Client: The target is a bacterial ChrR-like cupin domain-containing protein: MSLDRPPVPYHDLDLSEGWEQVPGGAPGVEQKMLSDVLDEEAKRGVRTRLIRFRPGTVAPDVFLHDYWEEVYLIEGTLIMGCDREGRGGSAHAAPGYACRPPGTPHGPFASPQGCLFFEIQYYA

The starting nanobody, numbered sequentially, is: EVQVVESGGGLVQPGGSLRLSCAASGFTGSFSGLRLGWYRQAPGNQHERVAIIFTLYVTRYPDSVKGRFTISRDNAKNTGYLQMNSLKSEDTAVYYCAAKYGSYSKTTYWGQGTQVTVSS

The two are predicted to dock like this:
């Protein structure tokens, strides 16, 4: 089935500004939406975005969702599997990659120095 | 708390047009990060989604309204719209605006509804 997604012509990205706080997310978790046709009601589609953690960010939630998620750590360091205050866990420096099937719990996260990653979320 | 308020419903003749508005408030982050949908419910029926607009303005419609209804948003005014053209008696329903945070919230925020009646 086609994603029925309009083309996005090649264009440069400005990583110095234009970041928005992820709605409902922890302070310091910001996004730039690249393409979004992820329809959770219809269980169809794909979303691509850049995610930035500002230095000192702690994202204390554990997430569970019914779509696939792939992340590519482009820059910086991401702590995975910390507690809700950002303590412990495993630190990973860029470059890094993960692919999470539906139903894979993930989080909490922390990034004392900040990080940038590409994220693609989709229904197969 | 997120609130959405619809306006613009009314009585219109078959073939006519109406424009509904959906004013949003009480959300965190940018309005542009919300997903907006329009739904309708006629007596005795389930809710039907008649339009959705994603955060980058891509829109989707079911076949029953495709080509006649257009969803849009004005992020500067925290407002979504549904333009309904070529209205038919079958479009008579209460129309609801719904807003949802992206990946972090499972809650859908519904307005109170606005009645649209298409009759001669």
């Amino acid at each position: 089935m086609s994603l029925d997604r309009p083309p996005v012509p090649y264009h440069d990205l400005d990583l110095s500004e234009g970041w928005e706080q992820v709605p409902g997310g922890a302070p310091g978790v910001e996004q730039k939406m690249l393409s979004d046709v992820l329809d959770e009601e219809a269980k169809r589609g794909v979303r691509t975005r850049l995610i930035r953690f500002r230095p000192g960010t702690v994202a204390p939630d554990v997430f569970l969702h019914d779509y696939w998620e792939e992340v590519y750590l482009i820059e910086g360091t991401l702590i995975m599997g910390c507690d809700r205050e950002g303590r412990g866990g495993s630190a990973h420096a860029a470059p890094g990659y993960a692919c999470r099937p539906p139903g894979t719990p993930h989080g909490p996260f922390a990034s004392p120095q900040g990080c940038l990653f590409f994220e693609i979320q989709y229904y197969a | 708390e997120v609130q959405v308020v619809e306006s613009g419903g009314g009585l219109v003749q078959p073939g006519g047009s109406l424009r509904l508005s959906c004013a949003a408030s009480g959300f965190t982050g940018s309005f542009s990060g919300l997903r907006l949908g329009w739904y309708r419910q006629a007596p005795g029926n389930q809710h039907e989604r008649v339009a959705i607009i994603f955060t980058l303005y891509v829109t989707r419609y079911p076949d029953s309204v495709k080509g006649r209804f257009t969803i849009s948003r004005d992020n500067a005014k925290n407002t979504g719209y549904l333009q309904m053209n070529s209205l038919k008696s079958e479009d008579t329903a209460v129309y609801y605006c719904a807003a949802k945070y992206g990946s972090y919230s499972k809650t859908t925020y519904w307005g109170q509804g606005t009645q649209v009646t298409v009759s001669s």

Consultant: Every structure and binding outcome here is a computed prediction, not a measurement.

Client: The first step puts tyrosine in place of the binder's Gly29, in CDR1, and serine in place of Gly102, in CDR3. Gly29 has no lasting contact, and Gly102 only grazes the target's Glu40 and Arg47. What happens?

Consultant: The variant is a far better predicted binder and becomes the incumbent, the design that further changes build on. Tyr29 rests against the target's Gln21 and Pro23, and Ser102 hydrogen-bonds to its Asp36 and Arg47, though binder Lys100 loses a salt bridge to target Glu40. Both new side chains plausibly fill unused space, so neither gets sole credit.

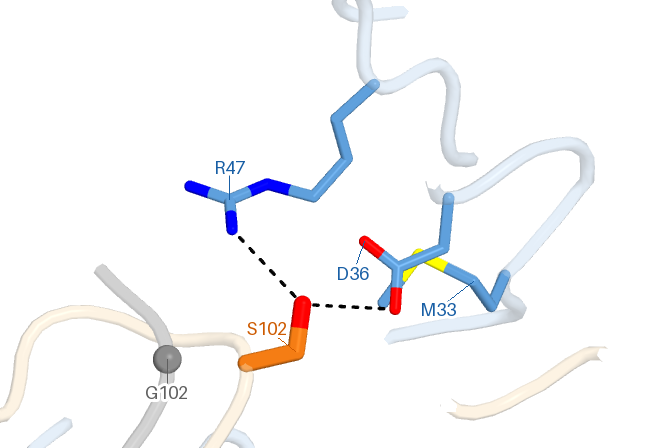
Serine (orange) in place of Gly102 (gray), with target Met33, Asp36 and Arg47 (blue). The close-ups each come from a single predicted structure, whose polar contacts are dashed; the text follows the consensus of the predictions, so the two can differ.

Client: What about phenylalanine in place of Leu56, in CDR2, and leucine in place of Tyr104, in CDR3? Leu56 lies against the target's Met33, Leu34 and Ser35, while Tyr104 covers its Val22, Gly24, Gly25 and Phe63.

Consultant: The predicted effect is strongly negative, and no reliable binding arrangement emerges. Phenylalanine may crowd one patch, or leucine may cover the other less well than a ring.

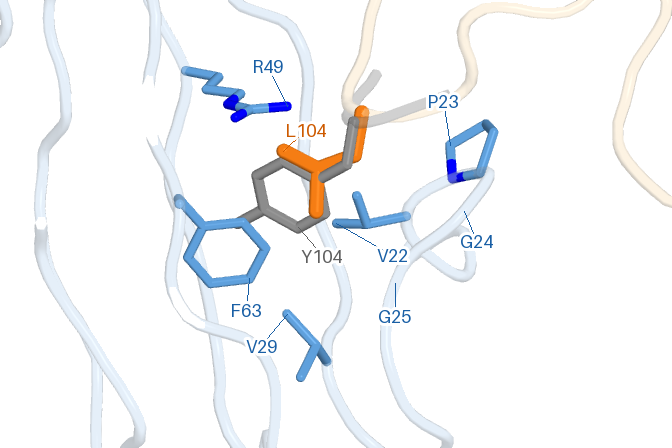
Leucine in place of Tyr104, near target Val22 to Gly25 and Phe63.

Client: And tyrosine in place of Arg35, in CDR1, with aspartate in place of Ser102? Arg35 forms salt bridges with the target's Asp36 and Glu40, and Ser102 bonds to its Asp36 and Arg47.

Consultant: This pair underperforms badly in silico, leaving the binder's placement uncertain. Removing a positive charge and adding a negative one probably suits this acidic stretch poorly.

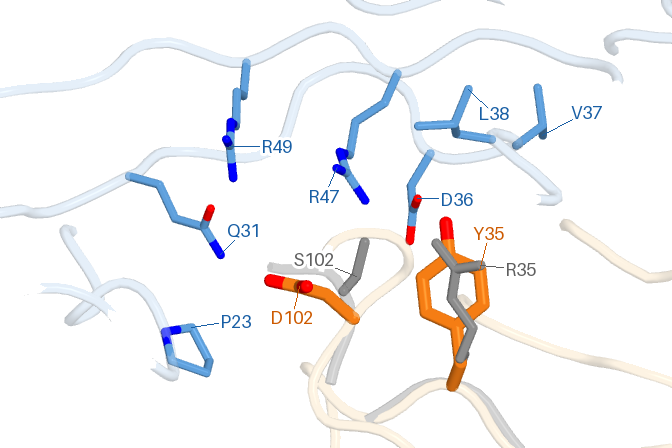
Tyrosine in place of Arg35 and aspartate in place of Ser102, overlaid on the incumbent's pose near target Asp36, Leu38 and Arg47.

Client: How does tryptophan in place of Arg60 fare? This CDR2 arginine hydrogen-bonds to the backbone of target Leu3 and Asp4, close to the like charge of target Arg44.

Consultant: The predicted effect is neutral, so the incumbent stays. Trp60 merely brushes Arg44, and binder Lys100 regains its bridge to target Glu40. The lost bonds may matter little, or reduced repulsion may offset them.

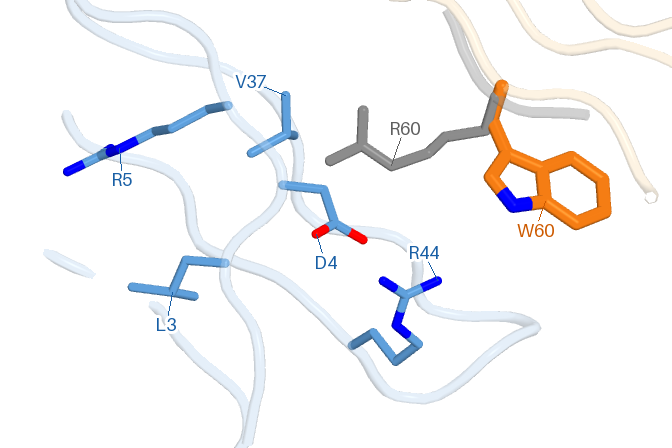
Tryptophan in place of Arg60, with target Leu3, Asp4 and Arg44.

Client: Suppose CDR3 has glycine in place of Tyr101, which leans on target Pro23, and phenylalanine in place of Tyr104, which covers the patch around target Val22 and Phe63?

Consultant: It performs about the same in silico and is not kept. Gly101 makes no stable contact and binder Ser102 loses its hydrogen bonds, but Phe104 sits against the target's Val22, Gly25, Val29 and Phe63. This suggests that the ring at 101 and the hydroxyl at 104 are dispensable.

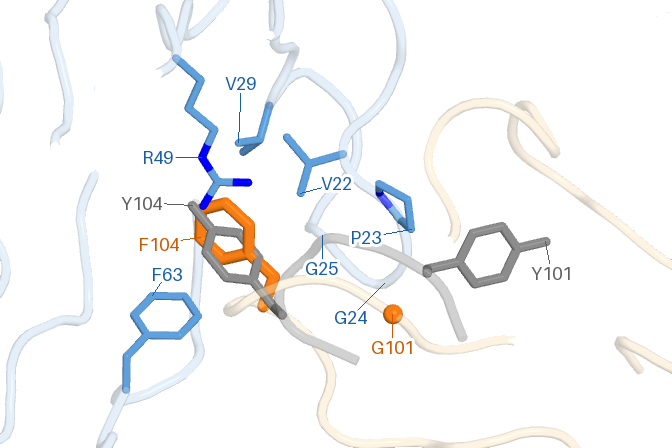
Phenylalanine in place of Tyr104 and glycine in place of Tyr101, near target Val22, Pro23, Val29 and Phe63.

Client: In CDR2, Phe54 lies across the target's Asp36, Val37 and Asp39. What does serine in its place do?

Consultant: It gives a far poorer predicted binder, with no dependable model of the complex. The broad ring probably supplies packing that a small polar side chain cannot, even on an acidic surface.

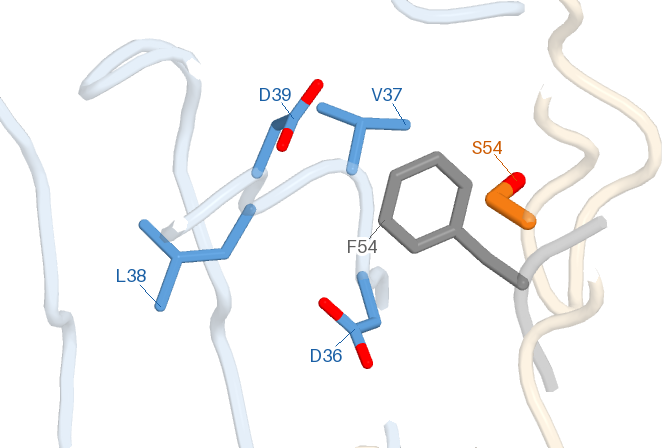
Serine in place of Phe54, beside target Asp36 to Asp39.

Client: Its neighbor Thr55 hydrogen-bonds to target Asp36 through both backbone and side chain. What about serine in place of Thr55?

Consultant: That underperforms in silico. Ser55 keeps a bond to Asp36, but the backbone bond goes. Threonine's branched shape may hold the loop in position to make both.

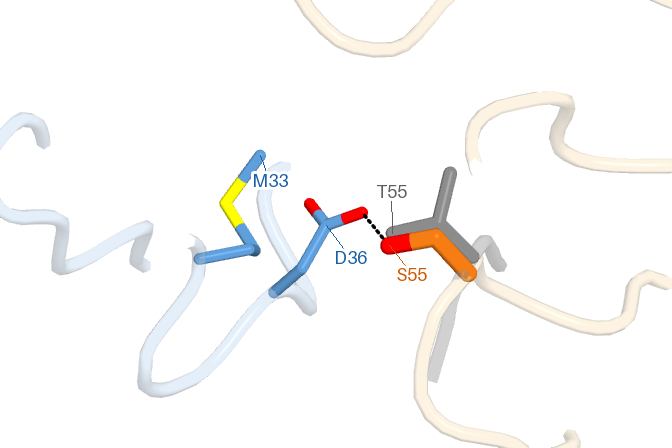
Serine in place of Thr55, with target Met33 and Asp36.

Client: Next is glycine in place of Phe54, with arginine in place of Ser103. Phe54 covers the stretch around target Val37, while Ser103, in CDR3, touches target Pro23 and bonds to its backbone.

Consultant: The predicted effect is sharply negative, and the binder finds no convincing position. Losing the ring could suffice, as it does with serine at 54, so the arginine's share is unknown.

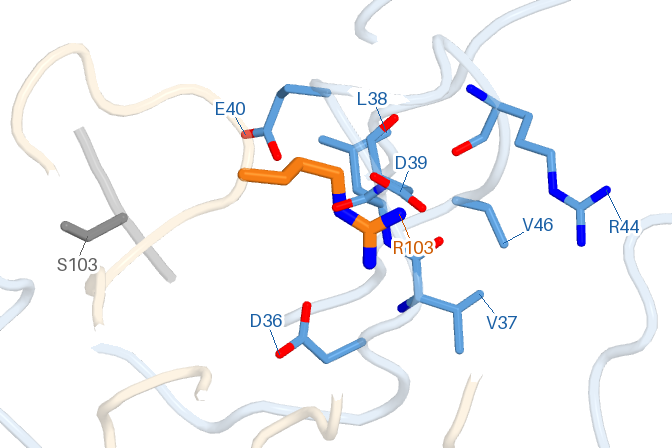
Arginine in place of Ser103, overlaid on the incumbent's pose, with target Asp36 to Glu40 and Arg44.

Client: What of valine in place of Leu56 and glutamine in place of Ser103? The old residues meet target Met33 to Ser35 and Pro23, respectively.

Consultant: This is a much poorer predicted binder, with contacts too uncertain to read. Valine may have too little reach, or glutamine too much bulk.

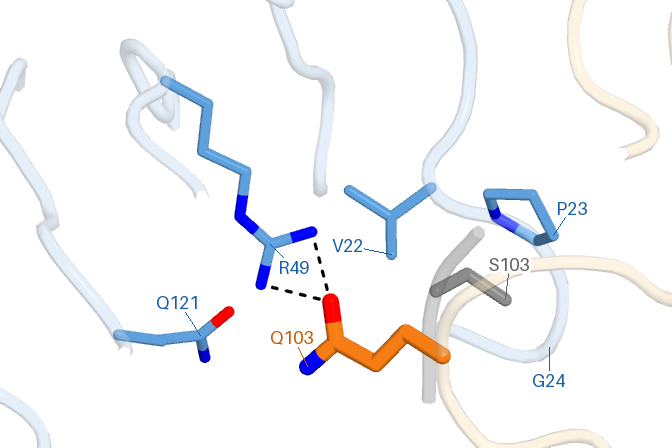
Glutamine in place of Ser103, near target Val22, Pro23 and Arg49.

Client: And asparagine in place of both Leu56 and Tyr104, which cover the patches around target Met33 and Phe63?

Consultant: The predicted effect is negative. Asn56 hydrogen-bonds to the backbone of target Asp36 and Asn104 to target Arg49, while binder Phe54 and Thr55 each lose a contact with Asp36. New polar contacts apparently fail to repay the lost hydrophobic packing.

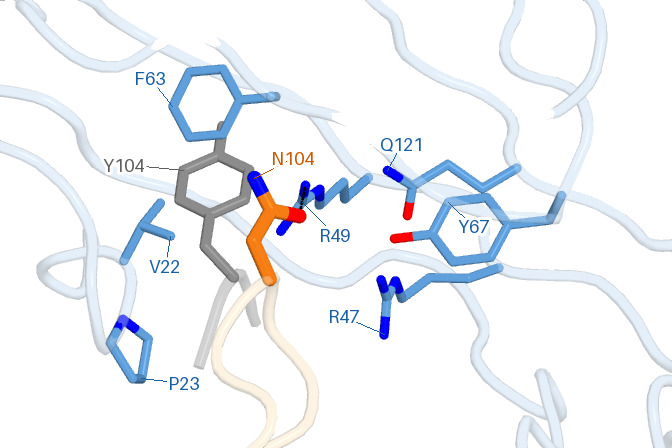
Asparagine in place of Tyr104, with target Val22, Arg49 and Phe63.

Client: How about asparagine in place of Phe54 and lysine in place of Thr55, where both old residues engage target Asp36?

Consultant: The variant underperforms heavily in silico and cannot be placed with confidence. That fits the single changes at these positions, as both the ring's packing and the threonine's bonding are probably lost.

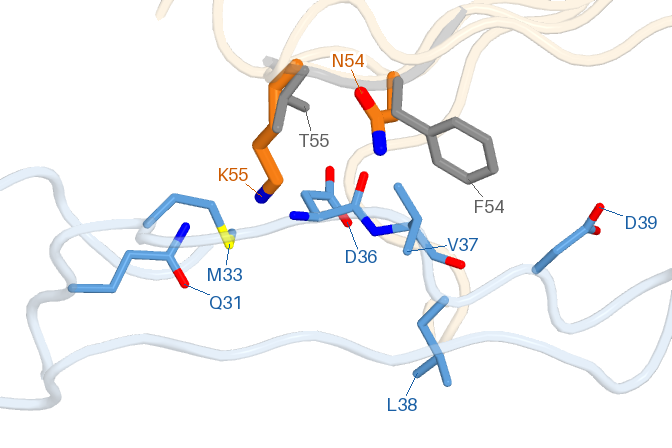
Lysine in place of Thr55 and asparagine in place of Phe54, overlaid on the incumbent's pose near target Met33 and Asp36 to Asp39.

Client: Then comes methionine in place of Leu56, which rests on target Met33 to Ser35, and leucine in place of Ser102, which bonds to target Asp36 and Arg47.

Consultant: The result is a far poorer predicted binder without a trustworthy pose. Leucine's side chain cannot hydrogen-bond and may crowd those charged residues, though methionine could contribute too.

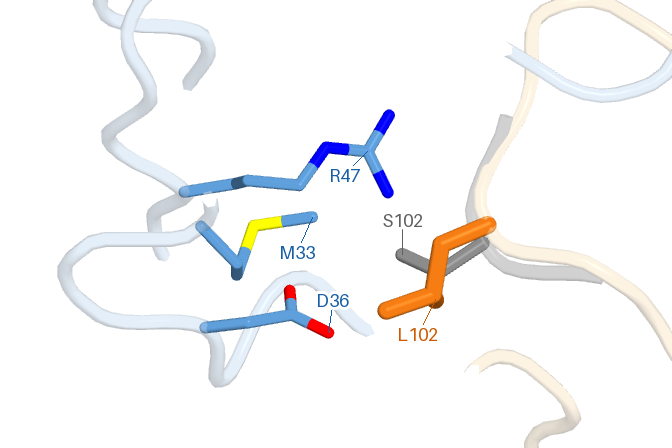
Leucine in place of Ser102, with target Met33, Asp36 and Arg47.

Client: What follows from asparagine in place of both Arg35 and Phe54? They meet the target's Asp36 to Glu40 stretch through charge and packing, respectively.

Consultant: A large negative predicted effect, with no well-defined complex. Short, neutral asparagine presumably replaces neither the salt bridges nor the ring.

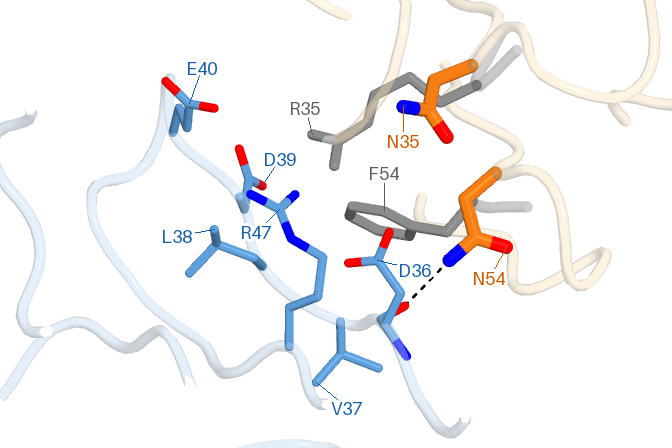
Asparagine in place of Phe54 and Arg35, beside target Asp36 to Glu40 and Arg47.

Client: And arginine in place of Thr55, the hydrogen-bond partner of target Asp36?

Consultant: It is a poorer predicted binder. Arg55 forms a salt bridge with target Glu20 and lies on Met33, but the Asp36 bonds vanish, as does binder Ser102's bond to target Arg47. The compact network around threonine seems worth more than a distant charge pair.

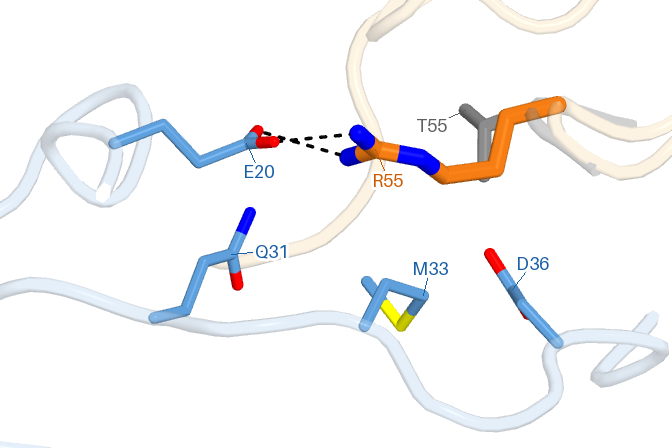
Arginine in place of Thr55, with target Glu20, Met33 and Asp36.

Client: What about glycine in place of Ser103, which touches and hydrogen-bonds to target Pro23?

Consultant: It outperforms the incumbent in silico and takes over. Gly103 only skims the target's Val22, Pro23, Arg47 and Arg49, but neighboring Ser102 gains a backbone hydrogen bond to target Gln31. Glycine's small size and flexibility may let CDR3 settle more favorably.

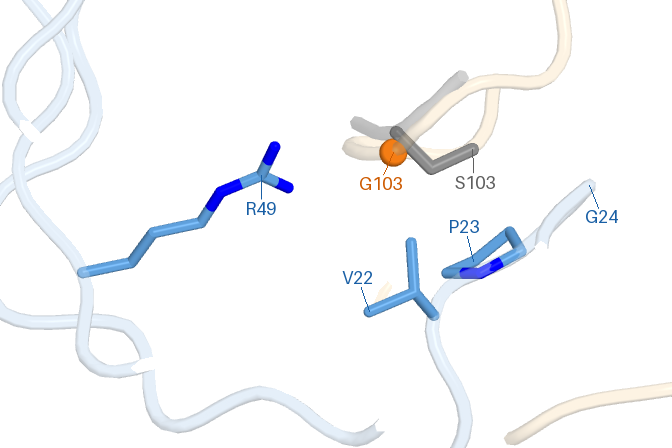
Glycine in place of Ser103, near target Val22 to Gly24 and Arg49.

Client: Now take tyrosine in place of Ser32, in CDR1, and valine in place of Lys100, in CDR3. The old residues only graze target Glu20 and Glu40, respectively.

Consultant: The predicted effect is strongly negative. Tyr32 still just brushes Glu20, and Val100 has no persistent partner. Losing a positive charge near the acidic loop may matter, but the contacts do not explain so large a drop.

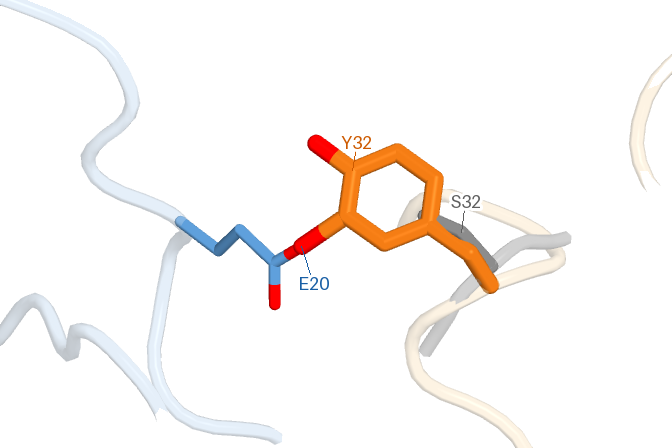
Tyrosine in place of Ser32, beside target Glu20.

Client: What does arginine in place of Lys100 do, given lysine's faint contact with target Glu40?

Consultant: It is a comparable predicted binder, so lysine stays. Arg100 forms a salt bridge with Glu40 while binder Arg35 loses its bridge to target Asp36, possibly an even trade.

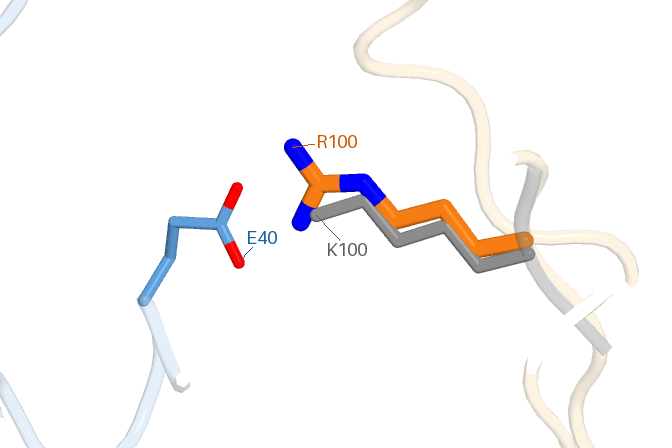
Arginine in place of Lys100, beside target Glu40.

Client: And serine in place of Gly33, in CDR1, with aspartate in place of Ser105, in CDR3? Gly33 has no regular contact, while Ser105 rests on target Pro23 and shares a backbone hydrogen bond with it.

Consultant: This is a better predicted binder, and both changes are kept. Ser33 hydrogen-bonds to target Glu20, which binder Ser30 releases, and Asp105 keeps the backbone bond without the packing. Ser33 may be better placed for Glu20, but the contacts show no obvious net gain, and neither change is tested alone.

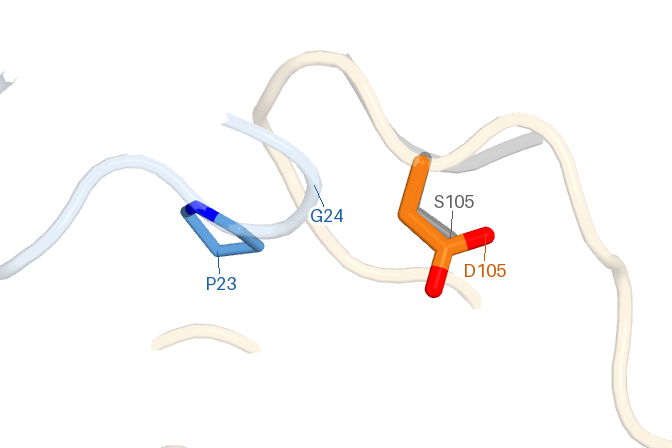
Aspartate in place of Ser105, with target Pro23 and Gly24.

Client: Which design comes out on top?

Consultant: This incumbent, a far better predicted binder than the start, with a confidently modelled interface. It carries Tyr29, Ser33, Ser102, Gly103 and Asp105: EVQVVESGGGLVQPGGSLRLSCAASGFTYSFSSLRLGWYRQAPGNQHERVAIIFTLYVTRYPDSVKGRFTISRDNAKNTGYLQMNSLKSEDTAVYYCAAKYSGYDKTTYWGQGTQVTVSS

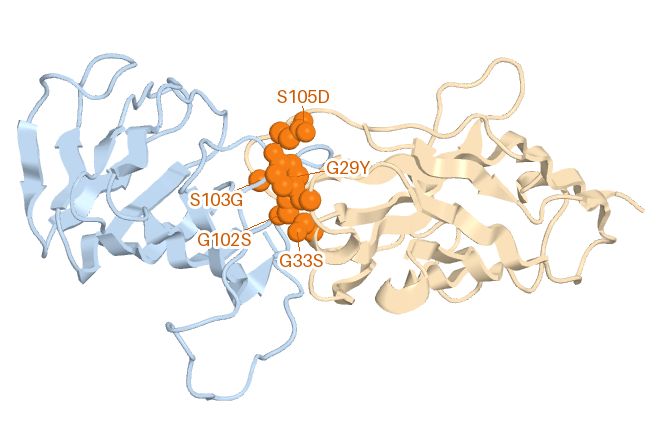
The final complex, with the target pale blue, the binder pale orange and side chains that differ from the start as orange spheres.

Client: So what does this target want from a binder?

Consultant: Along the target's acidic Asp36 to Glu41 stretch, the predictions favor packing surrounded by polar partners. The clearest evidence is for the binder's aromatic Phe54 and branched, hydrogen-bonding Thr55. Binder Arg35, Lys100 and framework Arg49 supply positive charge, small polar Ser102 links target Asp36 and Arg47, and hydrophobic Leu56 covers target Met33 to Ser35.

Around the target's Glu20 to Gly25 loop, they favor aromatic rings at binder positions 29 and 104, a small hydrogen-bond donor at 33 and glycine at 103. Apart from 54, 55 and 103, these preferences rest mainly on paired changes or modelled contacts. Binder positions 60 and 101 appear more tolerant.

The predictions argue against trading the packing residues for small polar ones, stripping positive charge near the acidic stretch, enlarging 102 or 103, and giving up the hydrogen bonds to target Asp36 for a salt bridge elsewhere.